# Substitutions in a nanobody designed against PTS sugar transporter subunit IIA

The target was a bacterial IIA subunit of the phosphotransferase system (PTS), which couples sugar uptake to phosphorylation.

Target sequence: MRLSEMLKEDNVLIGFKGTQKKDIINELIELADKSGRIRDKEEALRAVMAREEMMSTGLEHGIAIPHAKTDSVSEIVMALGISKQGIDFESVDGEPSKIFFLLLAPETAATANVKLLAQIARVTSSAEFRSRIVSADSPAEVIDIISNAE

Starting nanobody: DVQLVESGGGLVQAGGSLRLSCAASGFTFSDYTMYWGRQAPGKGREWVSGINPDGSLKAYASSVKGRFTISRDNAKNTLYLQMNNLKPEDTALYYCVKGENGLFIGAAFDLTPPYWGQGTQVTVSS

Predicted complex (target, then binder):
């Protein structure tokens, strides 16, 4: 499974309007919904917020993976948001989060989830990749950077 | 072959302490993020704590934060969990869990079924 096959230009956002965790997650859900595959956006938002309350999904090095298992999707749905300035997402290393992978998955997608998360972890472990993504000027450039890294 | 062997479990009274160990073999231990998971009777598996390859970054489930401390000794290929102020709800089978090589993805643990050891039982009596 390739990240660049999971993302279209319409599911990539450079620059968020909000600054609060719930606003960021809502913007990511709206971005993901452009695929037309989210049956209930309010339930998706509730699910991601509930998951976030259990433990922050802000990881090291400016990466965040807000996510939930939800019946609002019948397959994995993904969106990618980028904040050049960084957002306080309560990350495990205390740094602002800049690259946000939203994942919505049905309860039945365990194997596909493993492969997808392994790919995200692999490409985002590169400081060069992270710098190029944050510096990208368009969703198309973001997708090209991902495609070349995977 | 990857092997994860947990030890140090047992019966302890509420308020007590235990230290769990996990001996790892069959992979380059120092390259991988490692986790502790647990499964209480009649419940699903849940994430407890994680630690990145060099030990510089540690994370904890909210239910154990401030009471449990994860650590690793890469020279001995061993993962540890110090459990203090134990409560009856901490009663569970505790598993050593091998993560992925790369980024600390413990926060997405609930989406992935990583490699789990056989577990060591911790029973906390009131």
């Amino acid at each position: 499974m390739r990240l660049s096959e999971m993302l279209k230009e319409d599911n990539v956002l450079i620059g968020f309007k909000g600054t609060q965790k719930k606003d960021i997650i809502n913007e990511l859900i709206e971005l993901a919904d452009k695929s037309g595959r989210i049956r209930d956006k309010e339930e998706a938002l509730r699910a991601v917020m509930a998951r976030e309350e259990m433990m922050s999904t802000g990881l090291e090095h400016g990466i965040a993976i807000p996510h939930a298992k939800t019946d609002s999707v019948s397959e994995i749905v993904m969106a990618l948001g980028i904040s050049k300035q960084g957002i306080d997402f309560e990350s495990v290393d205390g740094e602002p989060s800049k690259i946000f992978f939203l994942l919505l998955a049905p309860e039945t997608a365990a194997t596909a989830n493993v492969k997808l998360l392994a790919q995200i972890a692999r490409v985002t472990s590169s400081a060069e990749f992270r710098s190029r993504i944050v510096s990208a000027d368009s969703p198309a450039e973001v997708i090209d950077i991902i495609s070349n890294a995977e | 072959d990857v092997q994860l062997v947990e030890s140090g479990g047992g019966l302890v009274q509420a308020g007590g302490s235990l230290r769990l160990s996990c001996a790892a073999s069959g992979f380059t231990f120092s390259d991988y993020t490692m986790y502790w998971g647990r499964q209480a009777p009649g419940k699903g598996r849940e994430w407890v704590s994680g630690i990145n390859p060099d030990g510089s970054l540690k994370a904890y489930a909210s239910s154990v934060k401030g009471r449990f401390t994860i650590s690793r000794d890469n020279a001995k290929n061993t993962l540890y969990l110090q459990m203090n102020n134990l409560k009856p709800e901490d009663t569970a089978l505790y598993y050593c869990v091998k993560g992925e090589n790369g980024l600390f993805i413990g926060a997405a643990f609930d989406l992935t079924p990583p490699y789990w050891g056989q577990g060591t039982q911790v029973t906390v009596s009131s």

The target site comprised helical residues, including Arg51, Met54 and Leu117, the strand residue His67, and loop residues such as Met55, Leu59, Glu60 and Val92. Numbering is sequential along each chain and follows no antibody scheme.

All structures and effects reported here were computed rather than measured. Each mutant was made from, and compared with, the best design up to that point, called the template.

## L103I and F104L

This CDR3 pair was evaluated for its effect on binding, and the prediction was neutral. Ile103 only grazed target Ala121, against which the leucine had rested, whereas Leu104 fitted more closely than phenylalanine against target Leu59, Glu60 and Ile63. Binder Leu111 lost target Leu117. Gains and losses may have cancelled, and the template was retained.

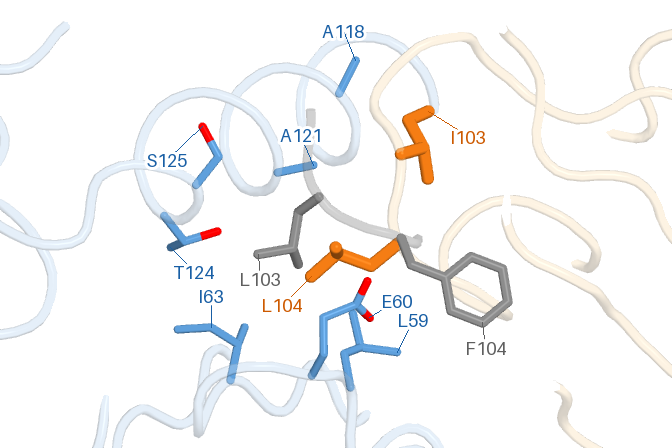
L103I and F104L near target Leu59, Glu60 and Ala121, with old side chains gray, new ones orange and target residues blue. The close-ups each come from a single predicted structure, whose polar contacts are dashed; a bond that most other predictions lack is treated as absent in the text.

## A59V and A107S

The modeled complex suggested that A59V with A107S left binding about the same. In CDR2, the larger Val59 kept target Met55 and also reached Val92. In CDR3, polar Ser107 lost the alanine's faint contacts, and binder residues 110 to 112 shed some packing. Neither substitution was kept.

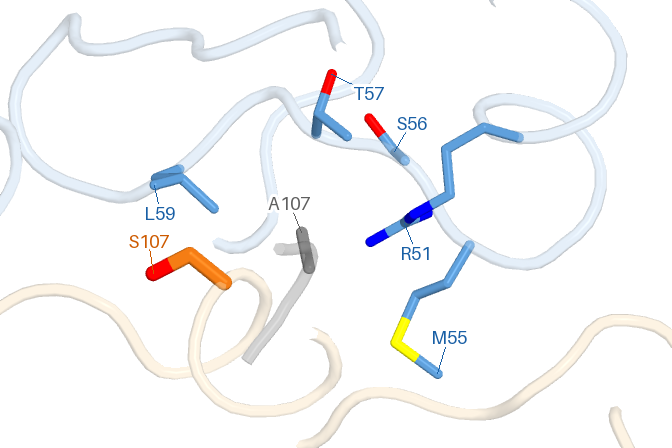
A107S beside target Arg51, Met55 and Leu59.

## A107P and L111V

The next mutant, A107P with L111V, was predicted to hurt binding. It could not be placed reliably on the target. Leu111 had lain against target His67, Lys69, Asn113 and Leu117, which a shorter valine might not span, and proline may have constrained CDR3. The template stood.

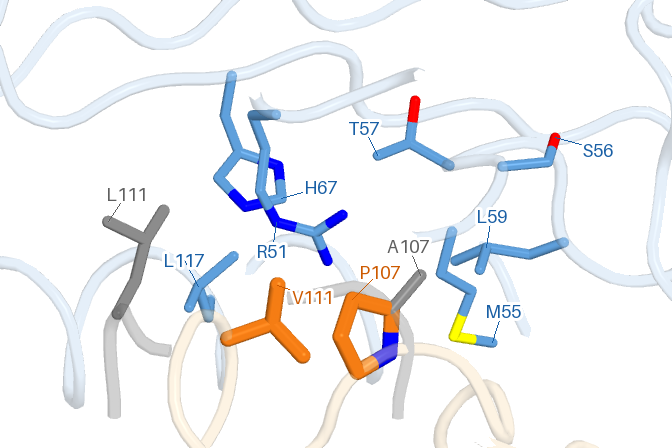
A107P and L111V laid onto the template's pose, near target Arg51, His67 and Leu117.

## L57F and D110N

With L57F and D110N applied, predicted binding was greatly reduced, and both were discarded. The binding orientation became uncertain. Asp110 in CDR3 had formed a salt bridge with target Arg51 and a hydrogen bond to His67, and neutral asparagine cannot supply that charge. Phenylalanine also added bulk in CDR2, where Leu57 had met target Glu60 and Asp93, so either change could have contributed.

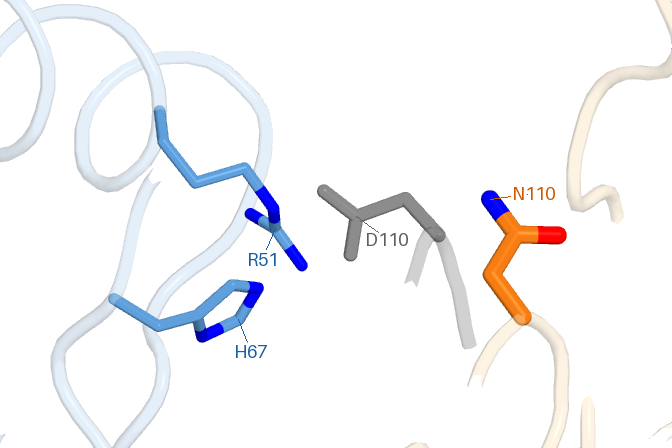
D110N laid onto the template's pose, near target Arg51 and His67.

## L57I and L103Y

L57I with L103Y was assessed next, and the computed effect was neutral. Ile57 held target Glu60 but let go of Asp93, while Tyr103 made no lasting contact in place of the leucine's with target Ala121. Those lost contacts apparently mattered little. The template was unchanged.

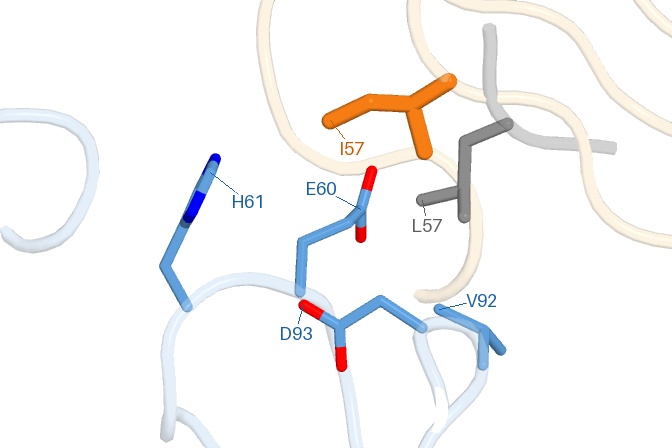
L57I beside target Glu60, Val92 and Asp93.

## D110R and L111M

Modeling suggested that D110R with L111M loosened binding. No dependable arrangement of the complex emerged. Arginine put a positive charge where aspartate had paired with target Arg51, plausibly causing repulsion, although the loss of Leu111's branched shape may also have mattered. Neither was adopted.

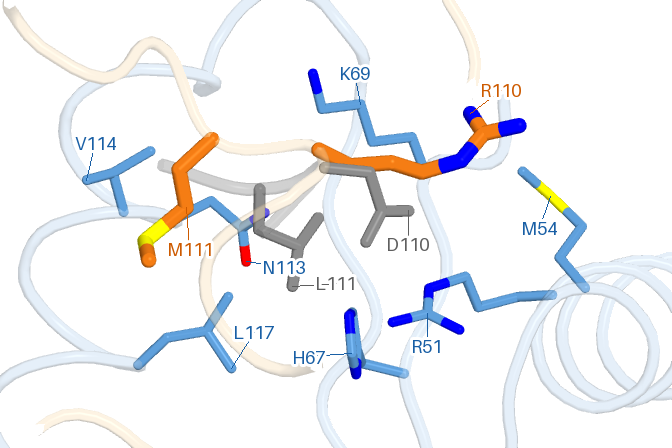
D110R and L111M near target Arg51, His67 and Leu117.

## L57F and D110E

L57F, now paired with D110E, was expected to hurt binding and was set aside. The model again failed to settle on an orientation. Glutamate preserved the charge, but its extra methylene may have misaligned the bonds to target Arg51 and His67. Phe57 remained an alternative explanation.

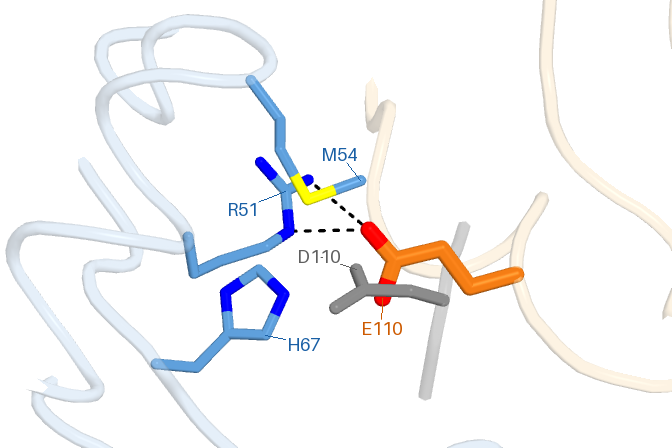
D110E near target Arg51, Met54 and His67.

## K58T and A107L

With K58T and A107L applied, predicted binding was enhanced. Leu107 settled against target Leu59, which alanine had only brushed, plausibly burying more nonpolar surface. In CDR2, Thr58 lightly met target Val92, whereas lysine had made no stable contact. The nanobody shifted, with its Asp110 now lying against target His67 and its Leu111 trading target Asn113 for Ala118. This mutant became the template.

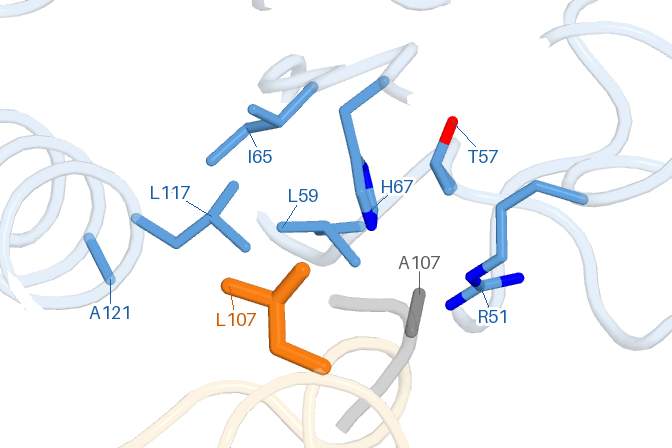
A107L among target Leu59, Ile65, His67 and Leu117.

## T33N and F109M

Evaluation of T33N with F109M gave a favorable prediction. Phe109 in CDR3 had scarcely reached target Met54, but Met109 lay against both Met54 and Arg51, perhaps because its flexible chain conformed better than a ring. Position 33 in CDR1 made no persistent contact in either form. Binder framework Ser62 gained hydrogen bonds to the target backbone at Glu53 and Met54, while binder Gly106 lost one to Arg51. Both substitutions were carried forward.

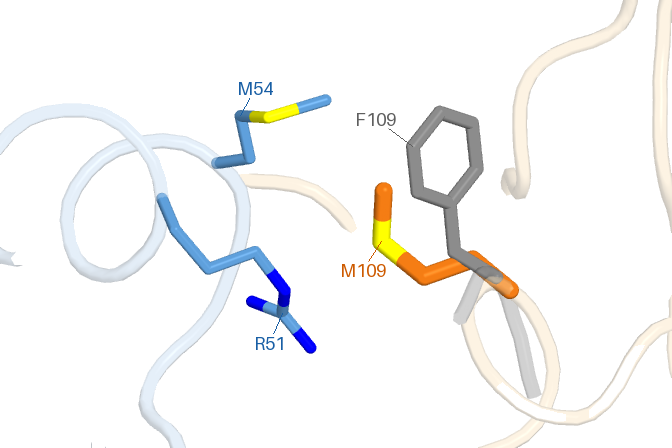
F109M beside target Arg51 and Met54.

## G106V and L107T

The model indicated that G106V with L107T loosened binding greatly. Val106 in CDR3 contacted target Met55 and restored the backbone hydrogen bond to Arg51. However, the smaller, more polar Thr107 gave up target Leu59, as did binder Phe104, and both new Ser62 bonds disappeared. These losses probably outweighed the gains, and the template was retained.

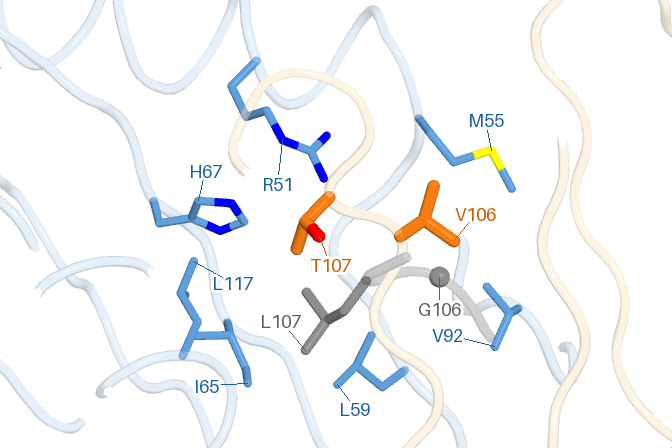
G106V and L107T near target Arg51, Met55 and Leu59.

## L57A and L103G

Two truncations, L57A and L103G, were predicted to help binding. Ala57 kept target Glu60 and Asp93 and added Val92, while binder Thr58 formed a backbone-to-backbone hydrogen bond with Val92. The smaller side chain may have let CDR2 approach more closely. Gly103 skimmed target Glu60, replacing a leucine that no longer made stable contact. Binder Ser62 exchanged its Met54 bond for further bonding with target Glu53. The mutant became the template.

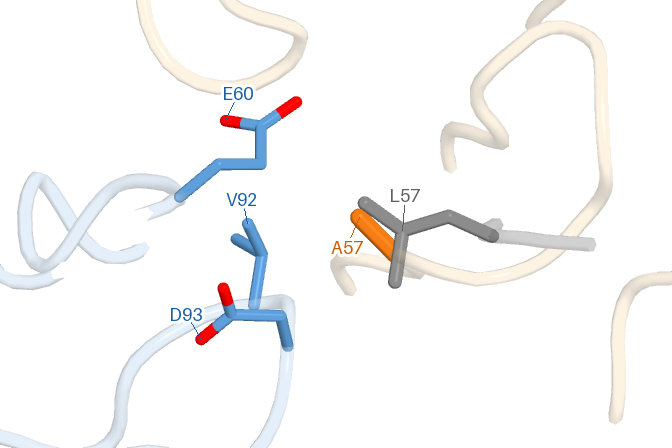
L57A beside target Glu60, Val92 and Asp93.

## L107Y and L111V

With L107Y and L111V applied, modeled binding fell sharply. Tyr107 met target Ala121 instead of Leu59, and Val111 reached target Val114 but lost Leu117 and Ala118. Two leucine contacts with nonpolar surface were thus displaced, and a new salt bridge from binder Lys65 to target Glu90 evidently did not compensate. The pair was dropped.

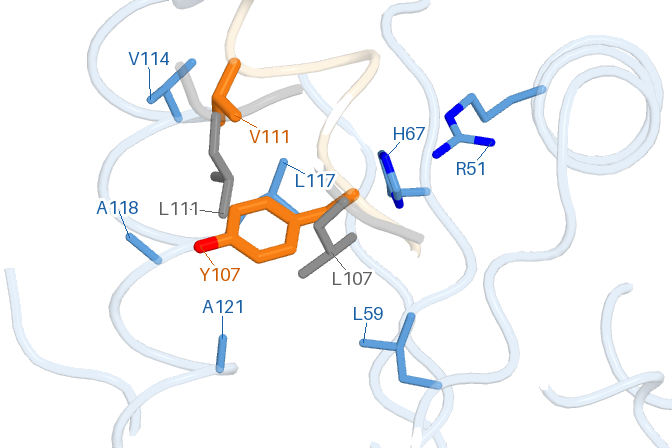
L107Y and L111V near target Leu59, Val114, Leu117 and Ala121.

## G99T and P113L

G99T with P113L was examined, and the computed result was favorable. Neither CDR3 position engaged the target consistently, before or after, although binder Tyr35 in CDR1 gained contact with target Met55. Replacing glycine and proline may have altered the loop's conformation, but the contacts did not establish a cause. Both entered the template.

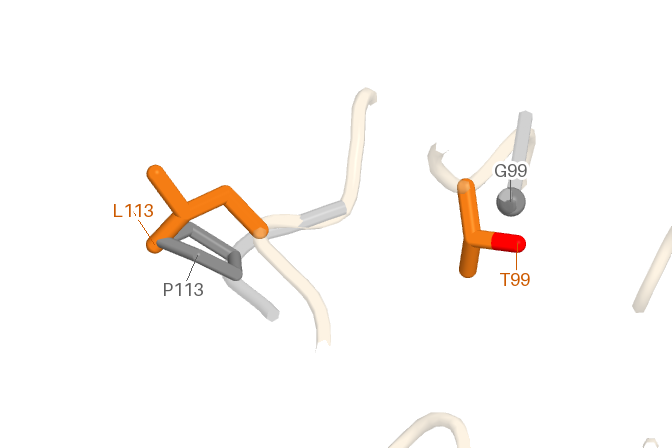
G99T and P113L, with no target residue close enough to be drawn.

## A57L and G106A

The modeled complex suggested that A57L with G106A weakened binding considerably. Leu57 touched the same target residues as alanine. Ala106 met target Met55 and Val92 but lacked the backbone hydrogen bond to Arg51 that glycine had by then regained. Binder Thr58 and Ser62 lost their backbone-to-backbone bonds, and Tyr35 lost Met55, consistent with added bulk holding the chains apart. The template stood.

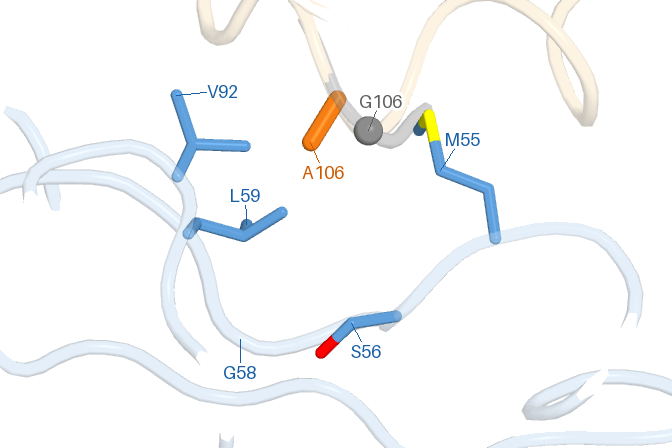
G106A near target Met55, Leu59 and Val92.

## G50T and G106N

G50T with G106N was predicted to hurt binding badly. Asn106 kept the backbone bond to target Arg51, contacted Met55 and Val92, and bonded to the target backbone at Ser56 and Gly58. Thr50 in CDR2 lost glycine's light contact with Met55. The nanobody moved, separating its Ala57 from target Glu60 and Val92 and its Tyr35 from Met55. The new side chains seemingly fitted at the expense of other contacts, and neither was kept.

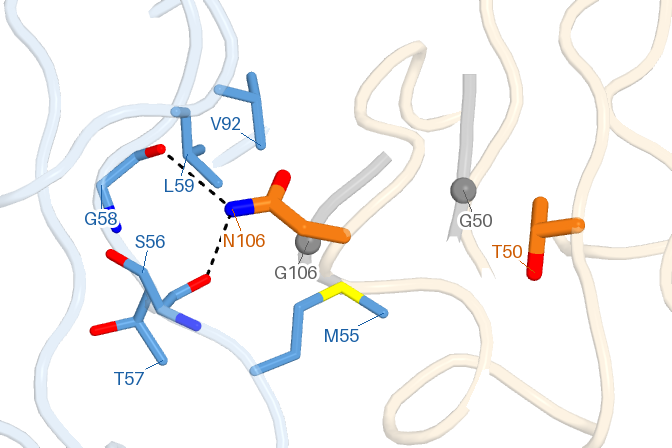
G50T and G106N near target Met55, Ser56, Gly58 and Val92.

## A57N and F104I

With A57N and F104I applied, expected binding was much reduced. Asn57 hydrogen-bonded to target Glu60 and kept Val92 and Asp93. Ile104 reached only target Leu59, whereas the broader phenylalanine had also covered Glu60 and Ala121, and binder Tyr35 lost Met55. The added bond apparently could not offset the lost packing, so the template was retained.

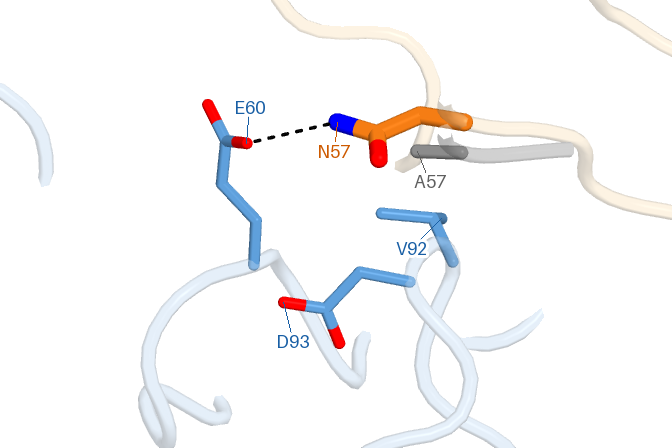
A57N beside target Glu60, Val92 and Asp93.

## Final design

The best design carried T33N, L57A, K58T, G99T, L103G, A107L, F109M and P113L. Its interface was modeled with confidence, and its predicted binding was far better than that of the starting nanobody.

Final sequence: DVQLVESGGGLVQAGGSLRLSCAASGFTFSDYNMYWGRQAPGKGREWVSGINPDGSATAYASSVKGRFTISRDNAKNTLYLQMNNLKPEDTALYYCVKTENGGFIGLAMDLTLPYWGQGTQVTVSS

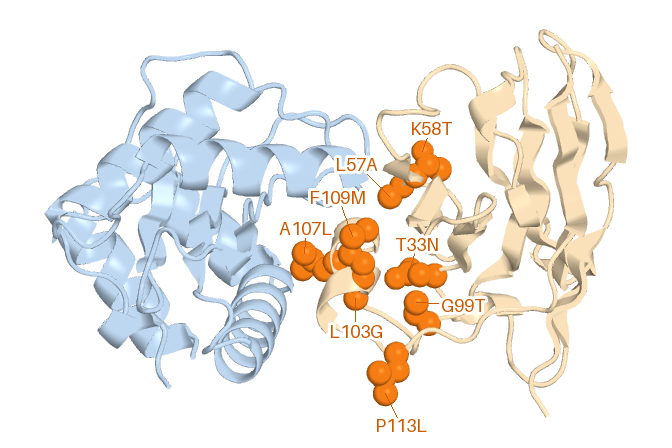
The final complex, with the target pale blue, the binder pale orange and side chains that differ from the start as orange spheres.

## What the predictions favored

Substitutions were always paired, so preferences at single positions were inferred. In CDR3, the predictions favored Asp110 against target Arg51 and His67, surrounded by nonpolar side chains: Phe104 and Leu107 on target Leu59, flexible Met109 on Arg51, Met54 and Met55, and Leu111 on Val114, Leu117 and Ala118. In CDR2, they favored a small Ala57, with the Thr58 backbone bonded to target Val92. Binder Tyr35 and Ala59 covered target Met55, and Ser62 bonded to Glu53.

Every mutant that replaced binder Gly106, Asp110 or Leu111 was predicted to bind worse, even when it added hydrogen bonds or a salt bridge. Position 103 was more permissive. Overall, the predictions favored keeping those three residues, filling position 107 with leucine rather than proline, threonine or tyrosine, and avoiding renewed bulk at position 57.